Scientist: An exposed phenylalanine stands out on our target, a lipoyl-binding domain-containing protein from Mesangiospermae.

The target sequence is MGTSLIPSSSKLSRNPNSFPPLHRNKPLIQAKIREIFMPALSSTMTEGKIVSWVKSEGDKLSKGESVVVVESDKADMDVETFYDDYLAAIMVDEGGVAAVGSAIAFLAETEEIS

The starting 75-residue minibinder is NRREERRRFLRRLVRKQFRQRYRDRLDEYEDRFERIMDEVFDRIFGGVEDDDDEDEELRQIYQQILVEIFDRLDQ

This is the structural model for those sequences.
């Protein structure tokens, strides 16, 4: 019952039967993962707000295509992808704020993440 | 030529951002935008036999160009 099938970090972390490996979360699958970062349109911008995601997780993206609209200090701007990828994960939901240069989404070379 | 492909691609994206940001006043700003864009792109992609720019990630180059052009336009 107290096997290592379930990592129990949310319970008392002193569980010897659920010992995670030291160098964890490197899967054997080596699909390329890329990031979309919060951009800046001015030298004084330090953060932006997610206005809307134009794409959904799992969607196919083409290079140069708009993925998300963010609000800068003065105007909304489209954020484009630089790769033919799939939108793998959204890290900052609509209405959320992120610092310029932080990752707001992950892209994957294949649709394996659905 | 890879350098020319990168230049055309980034110019397309920058022009899209310009039209979105200034869509109510395109005629007023278009000549200045095109002049500034030519100046910035010539500096970054121009010159004879300078290949150093091709080692930088395209996204970082785009981000630099956006800030420079739109800081000058927004003045």
């Amino acid at each position: 019952m107290g096997t290592s099938l379930i990592p129990s970090s949310s319970k008392l972390s002193r569980n010897p039967n659920s010992f995670p490996p030291l160098h964890r979360n490197k899967p054997l699958i080596q699909a390329k993962i890329r990031e979309i970062f919060m951009p800046a349109l001015s030298s004084t911008m330090t953060e932006g707000k997610i206005v809307s995601w134009v794409k959904s997780e799992g969607d196919k993206l083409s290079k140069g295509e708009s993925v998300v609209v963010v609000e800068s200090d003065k105007a909304d701007m489209d954020v484009e992808t630089f790769y033919d990828d799939y939108l793998a994960a959204i890290m900052v939901d609509e209405g959320g704020v992120a610092a310029v240069g932080s990752a707001i989404a992950f892209l994957a070379e294949t649709e394996e993440i659905s | 030529n890879r350098r020319e492909e990168r230049r055309r691609f980034l110019r397309r994206l920058v022009r899209k951002q310009f039209r979105q940001r200034y869509r109510d006043r395109l005629d007023e700003y278009e000549d200045r935008f095109e002049r500034i864009m030519d100046e910035v792109f010539d500096r970054i992609f121009g010159g004879v036999e300078d290949d150093d720019d091709e080692d930088e990630e395209l996204r970082q180059i785009y981000q630099q160009i956006l800030v420079e052009i739109f800081d000058r336009l927004d003045q």

How do they meet?

Colleague: Every structure and binding outcome here is computed, not measured. That phenylalanine, target Phe82, is surrounded by Phe9, Leu10 and Leu13 from binder helix 1 and Leu58, Arg59 and Tyr62 from helix 3. Binder Lys16, Gln17 and Gln20 face a target strand carrying Asp78 and Glu80, while the later turns of helix 3 follow the target loop from Ala40 to Ser43.

Scientist: How would you categorise E56D with R59L, both in helix 3?

Colleague: Affinity-reducing, by prediction. Binder Arg59 lies against target Phe37 and Phe82, whereas the shorter leucine reaches only Phe82. Asp56 merely grazes target Tyr83, and some packing on target Ala40 and Leu41 disappears. Neither replacement can be blamed alone.

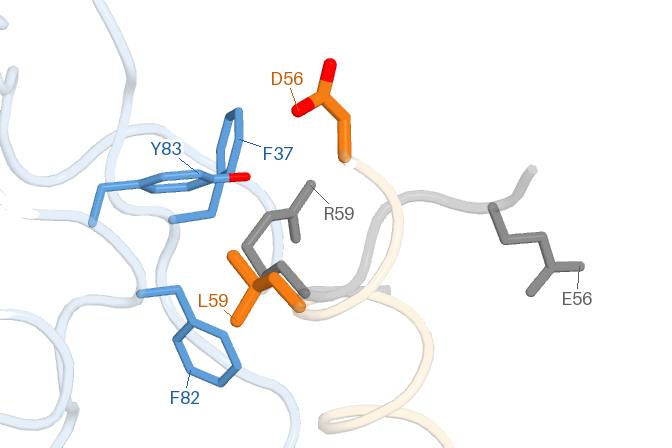
R59L and E56D near target Phe37, Phe82 and Tyr83, with old side chains gray, new ones orange and target residues blue. The close-ups each come from a single predicted structure, whose polar contacts are dashed; some don't hold up in repeat predictions, and the text doesn't count them.

Scientist: Would a variant with L58Q and Q63M be preferred over the running best?

Colleague: No, the starting design is predicted to bind better. Binder residue 58 still meets target Phe82, but with a polar side chain. Met63 keeps target Pro39 while losing glutamine's hydrogen bond to the Ala40 backbone. New contacts elsewhere apparently fail to compensate.

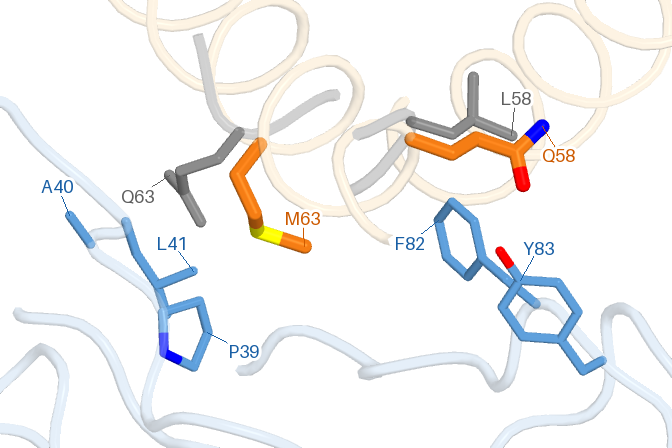
Q63M and L58Q beside target Pro39, Ala40 and Phe82.

Scientist: Is the variant with L13E, K16F, Y62F and D71E better, worse or a tie?

Colleague: Far worse in the prediction, with no reliable placement on the target. Binder Leu13 packs against target Glu80 and Phe82, and Lys16 forms a salt bridge with that glutamate. Adding an acid while removing the lysine plausibly creates repulsion, though the helix 3 replacements may contribute.

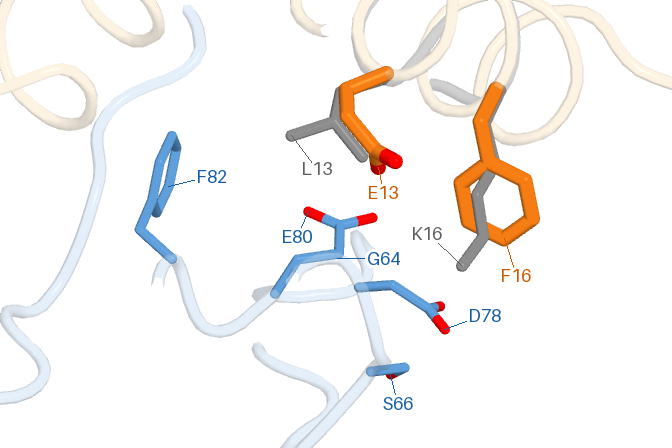
K16F and L13E laid onto the earlier pose, near target Asp78, Glu80 and Phe82.

Scientist: What's the binding verdict on L10R, L13I, R21V and F70L?

Colleague: Unfavorable: much weaker predicted binding, and an uncertain pose. Binder Leu10 and Leu13 normally cover target Phe82, while Arg21 and Phe70 rest on target Leu41. Both hydrophobic patches are altered together, so the cause stays unresolved.

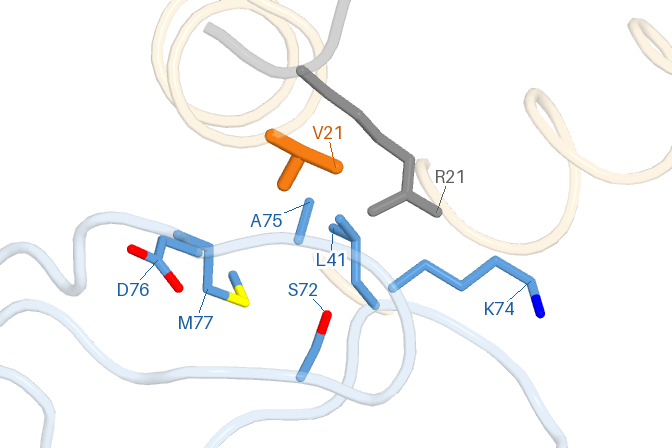
R21V laid onto the earlier pose, near target Leu41, Lys74 and Met77.

Scientist: Which category fits D24G with E56D?

Colleague: Affinity-neutral, as modelled, so the starting design stays. Binder residue 24 sits in a loop and makes no lasting contact either way. Asp56 gains a hydrogen bond to target Tyr83 and binder Arg21 leaves target Leu41, with no evident net benefit.

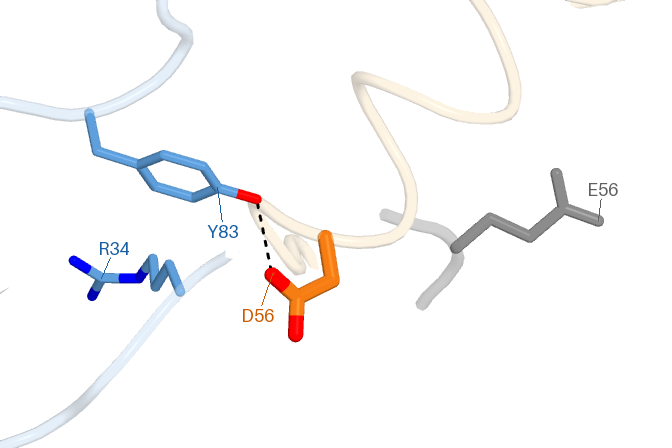
E56D near target Arg34 and Tyr83, with the old binder laid onto the new pose.

Scientist: Would Q63P with V67H be preferred for engaging the target?

Colleague: No, the running best is expected to bind far better, and the variant finds no dependable pose. Binder Gln63 and Val67 fit against the target loop around Ala40. Proline removes a hydrogen-bonding side chain and may distort helix 3, while histidine may crowd the loop.

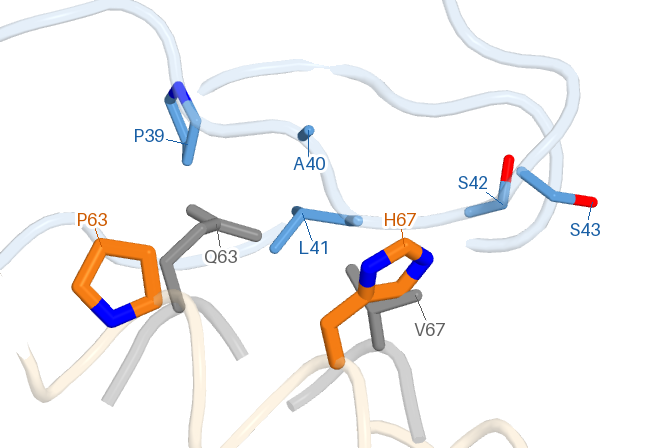
V67H and Q63P along target Pro39 to Ser43.

Scientist: How do you tag Q17A with E56D: better, worse or tie?

Colleague: Better, by a large predicted margin, and both replacements enter the running best. Binder Gln17 hydrogen-bonds to target Glu80 and the Asp78 backbone, whereas alanine only brushes target Met77. However, binder Lys16 gains a salt bridge to Asp78, and binder Gln20 now packs against Met77. Since E56D appears earlier without an improvement, I infer that Q17A matters more, perhaps by letting its neighbors settle against the strand.

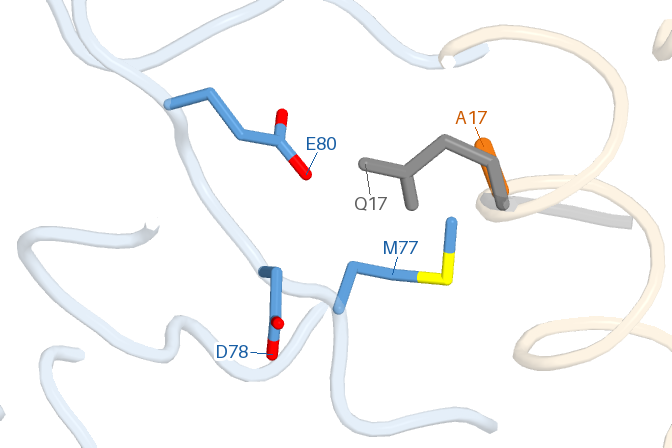
Q17A facing target Met77, Asp78 and Glu80.

Scientist: What's the verdict on D31G with D55N?

Colleague: Indifferent: no real change in predicted binding, so neither is kept. Binder residue 31, in helix 2, has no stable target contact. Asn55 newly touches target Lys63, Phe82 and Tyr83 and adds hydrogen bonds, so the contacts don't explain the tie.

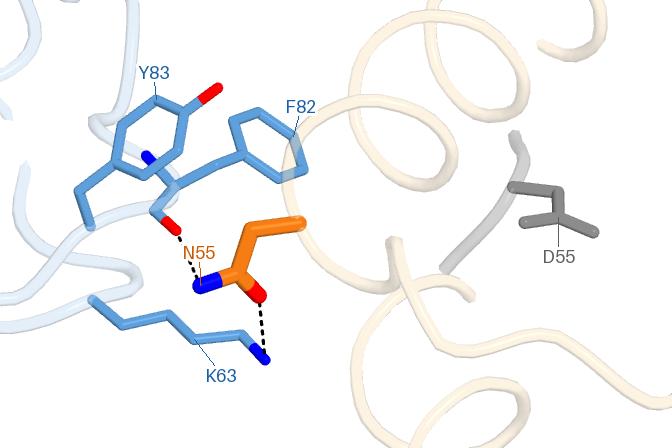
D55N near target Lys63, Phe82 and Tyr83, with the old binder laid onto the new pose.

Scientist: How would you classify A17W with Y62N?

Colleague: Strongly affinity-reducing in the model, leaving no trustworthy pose. Tryptophan probably overfills the space beside target Met77, while asparagine takes away the binder's Tyr62 ring from target Phe82. Either could account for the loss.

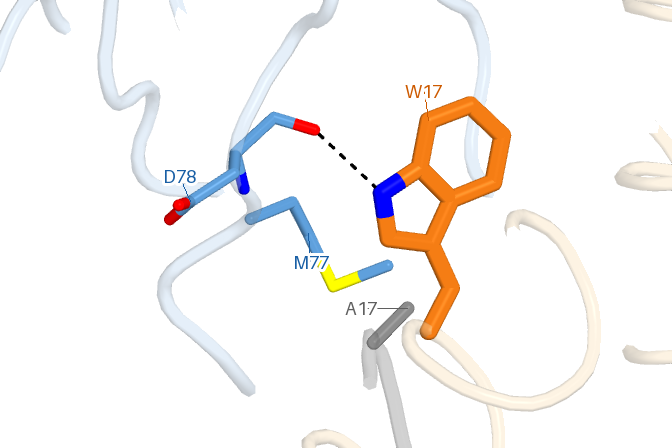
A17W beside target Met77 and Asp78.

Scientist: Would K16Q, R59Y, Q63L and D71Y together beat the running best?

Colleague: No, predicted binding is far weaker and the placement is unclear. Glutamine cannot reproduce binder Lys16's salt bridges to target Asp78 and Glu80. Tyrosine seems a poor substitute for Asp71, which hydrogen-bonds to target Ser43. The other replacements alter side chains lying on target Phe37, Phe82, Pro39 and Ala40.

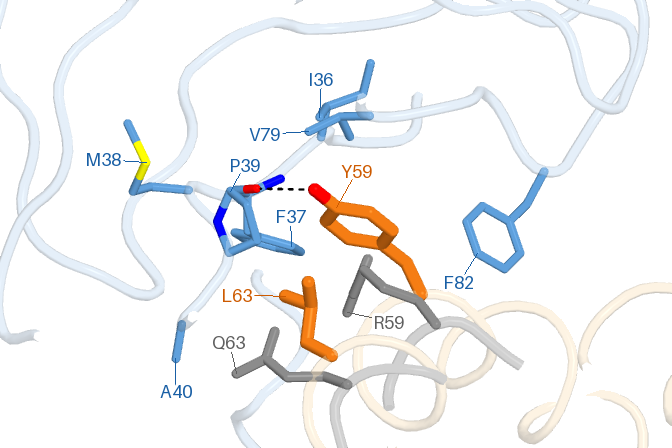
R59Y and Q63L near target Phe37, Pro39, Ala40 and Phe82.

Scientist: Better, worse or tie for A17V, E57Y, F70V and D71T?

Colleague: Worse, with a large computed drop. Binder Thr71 loses aspartate's hydrogen bonds to target Ser43, and Val70 keeps target Leu41 but loses Met77. Val17 reaches Leu41, yet binder Gln20 and Arg21 lose packing on the strand, and Tyr57 makes no lasting contact. The hold on both loop and strand seems to loosen.

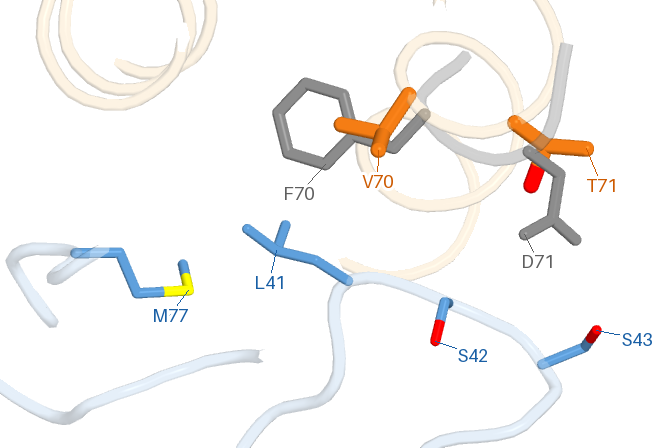
D71T and F70V near target Leu41, Ser43 and Met77.

Scientist: What's the binding verdict on Q20K with D71E?

Colleague: Unfavorable: weaker predicted binding. Binder Gln20 hydrogen-bonds to both the backbone and side chain of target Asp78 and rests on Met77. Lysine trades that for a salt bridge to Asp78 and contact with target Asp76. Glu71 retains the bonds to target Ser43, which hints that losing glutamine's fit is the cost, without proving it.

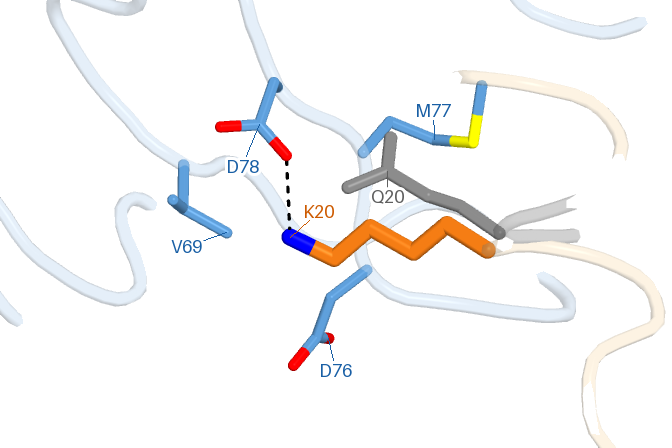
Q20K facing target Asp76, Met77 and Asp78.

Scientist: How would you categorise F9S, L10M, Y62V and V67K?

Colleague: Sharply affinity-reducing, by prediction, with no settled pose. Binder Phe9 and Tyr62 both give up aromatic rings that flank target Phe82. Lys67 also puts a long, charged chain where valine fits against target Ala40, Ser42 and Ser43. Lost hydrophobic packing is a reasonable guess.

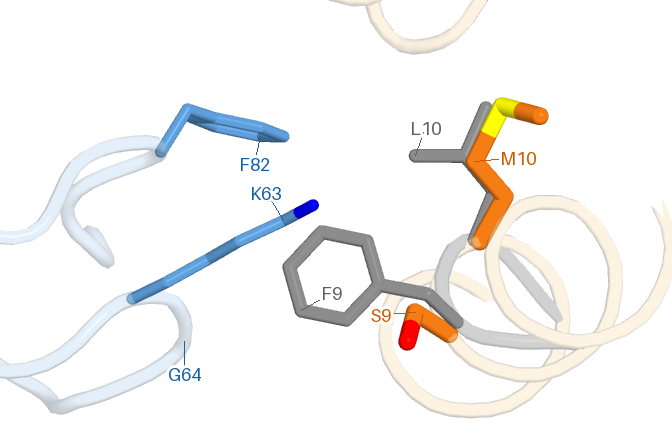
F9S and L10M laid onto the earlier pose, near target Lys63, Gly64 and Phe82.

Scientist: Would the variant with D53L, R59L, Q60R and F70L be preferred?

Colleague: Yes, it is predicted to bind better and becomes the running best. Binder Leu59 covers target Phe82 and Tyr83 in place of Phe37 and Phe82. Leu70 only skims target Leu41 and Met77, and neither Leu53, in a binder loop, nor Arg60 makes steady contact. Meanwhile, binder Leu10 closes onto Phe82 and Asp55 forms a salt bridge with target Lys63. R59L and F70L both occur in earlier losing variants, so the credit belongs to the combination.

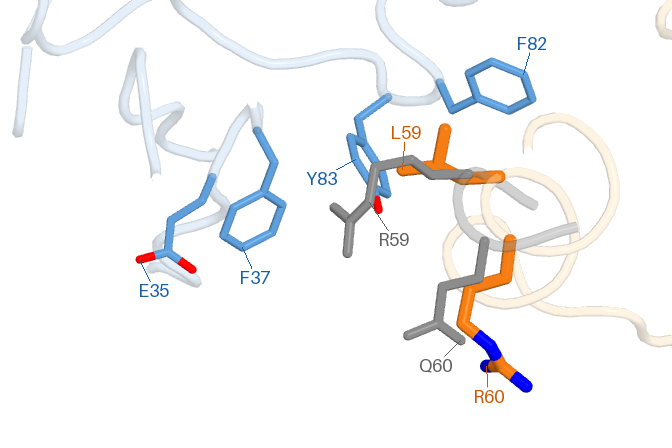
R59L and Q60R near target Phe37, Phe82 and Tyr83.

Scientist: Which tag goes on D56S with Y62V?

Colleague: Far worse, as computed, and the binder cannot be placed reliably. In the running best, Asp56 packs against and hydrogen-bonds to target Tyr83, which serine may be too short to reach. Valine at binder position 62 probably covers target Phe82 less well than tyrosine.

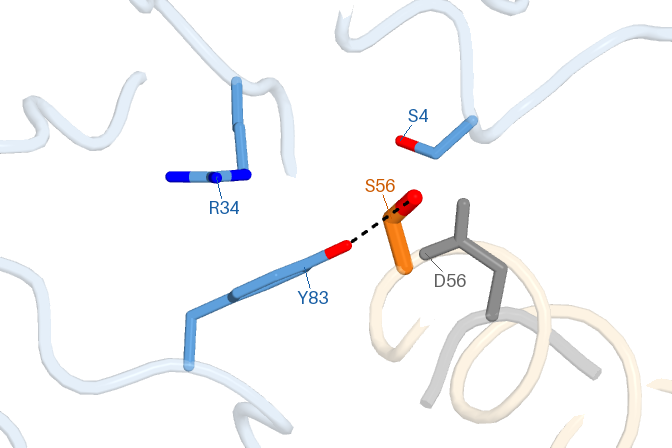
D56S near target Ser4, Arg34 and Tyr83.

Scientist: What's the verdict on L10E, Y22K, L58I and D71S?

Colleague: Unfavorable: much weaker expected binding, without a convincing pose. Binder Leu10 and Leu58 both touch target Phe82, where a charge or different branching may fit badly. Serine may also miss Asp71's bonds to target Ser43. Binder Tyr22 has no regular target contact to lose.

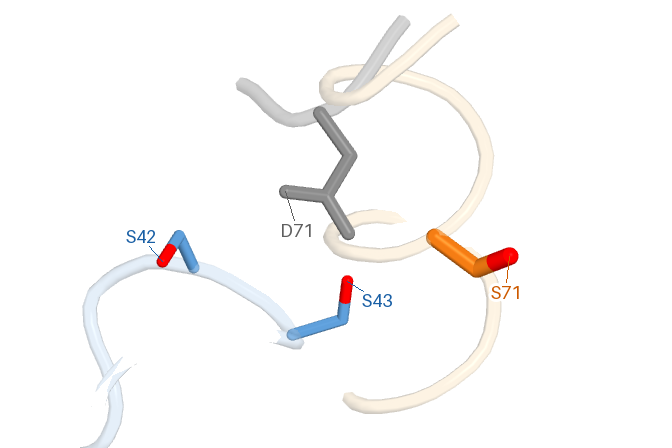
D71S laid onto the earlier pose, beside target Ser42 and Ser43.

Scientist: Which category fits L10K, D55M, L58M and L59K?

Colleague: Heavily affinity-reducing in the prediction, with the pose undetermined. Lysines replace binder leucines against target Phe82, and burying their charges is likely to be costly. Met55 also cannot form the salt bridge to target Lys63, and the effect of Met58 cannot be separated.

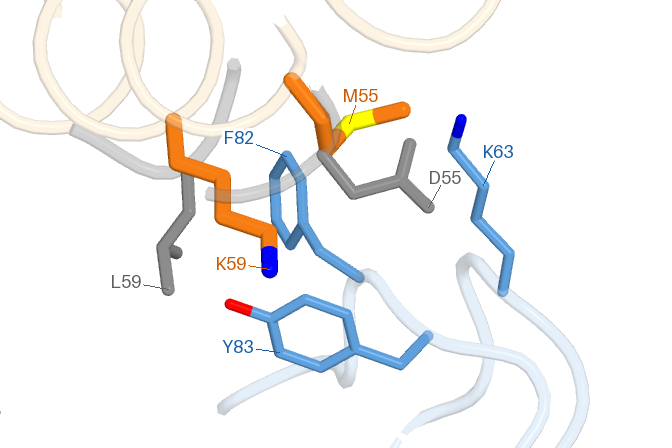
L59K and D55M laid onto the earlier pose, near target Lys63, Phe82 and Tyr83.

Scientist: Which design comes out best overall?

Colleague: The one carrying Q17A, D53L, E56D, R59L, Q60R and F70L. Its interface is modelled with confidence, and it is predicted to bind far better than the start.

Its sequence is NRREERRRFLRRLVRKAFRQRYRDRLDEYEDRFERIMDEVFDRIFGGVEDDDLEDDELLRIYQQILVEILDRLDQ

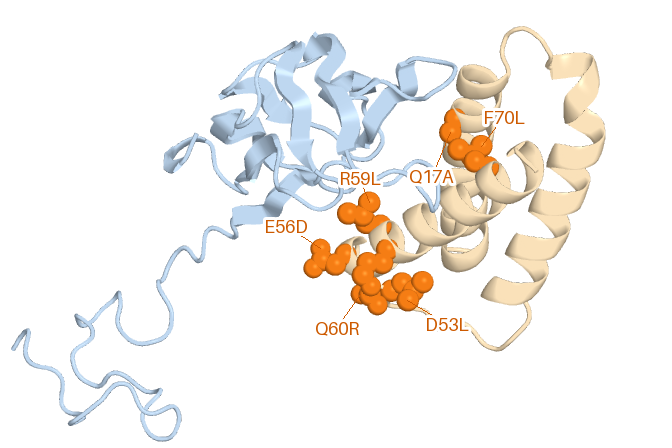
The final complex, with the target pale blue, the binder pale orange and side chains that differ from the start as orange spheres.

Scientist: So what does this target want from a binder?

Colleague: The predictions favor a hydrophobic collar around target Phe82, built from binder Phe9, Tyr62 and leucines at 10, 13, 58 and 59. At its rim, binder Asp55 pairs with target Lys63, and Asp56 hydrogen-bonds to target Tyr83.

Facing the acidic strand, they favor a positive Lys16, a small Ala17 and a hydrogen-bonding Gln20 on the binder, with Arg21 reaching target Asp73. Against the loop containing target Ser43, they favor a compact Val67 and a carboxylate at binder position 71.

They argue against putting charges in place of the collar's leucines, removing its aromatic rings, enlarging binder residue 17 or introducing proline into helix 3. Those warnings are inferred from grouped replacements. Extra hydrogen bonds alone are a poor guide, since the largest predicted gain comes in a variant that gives some up.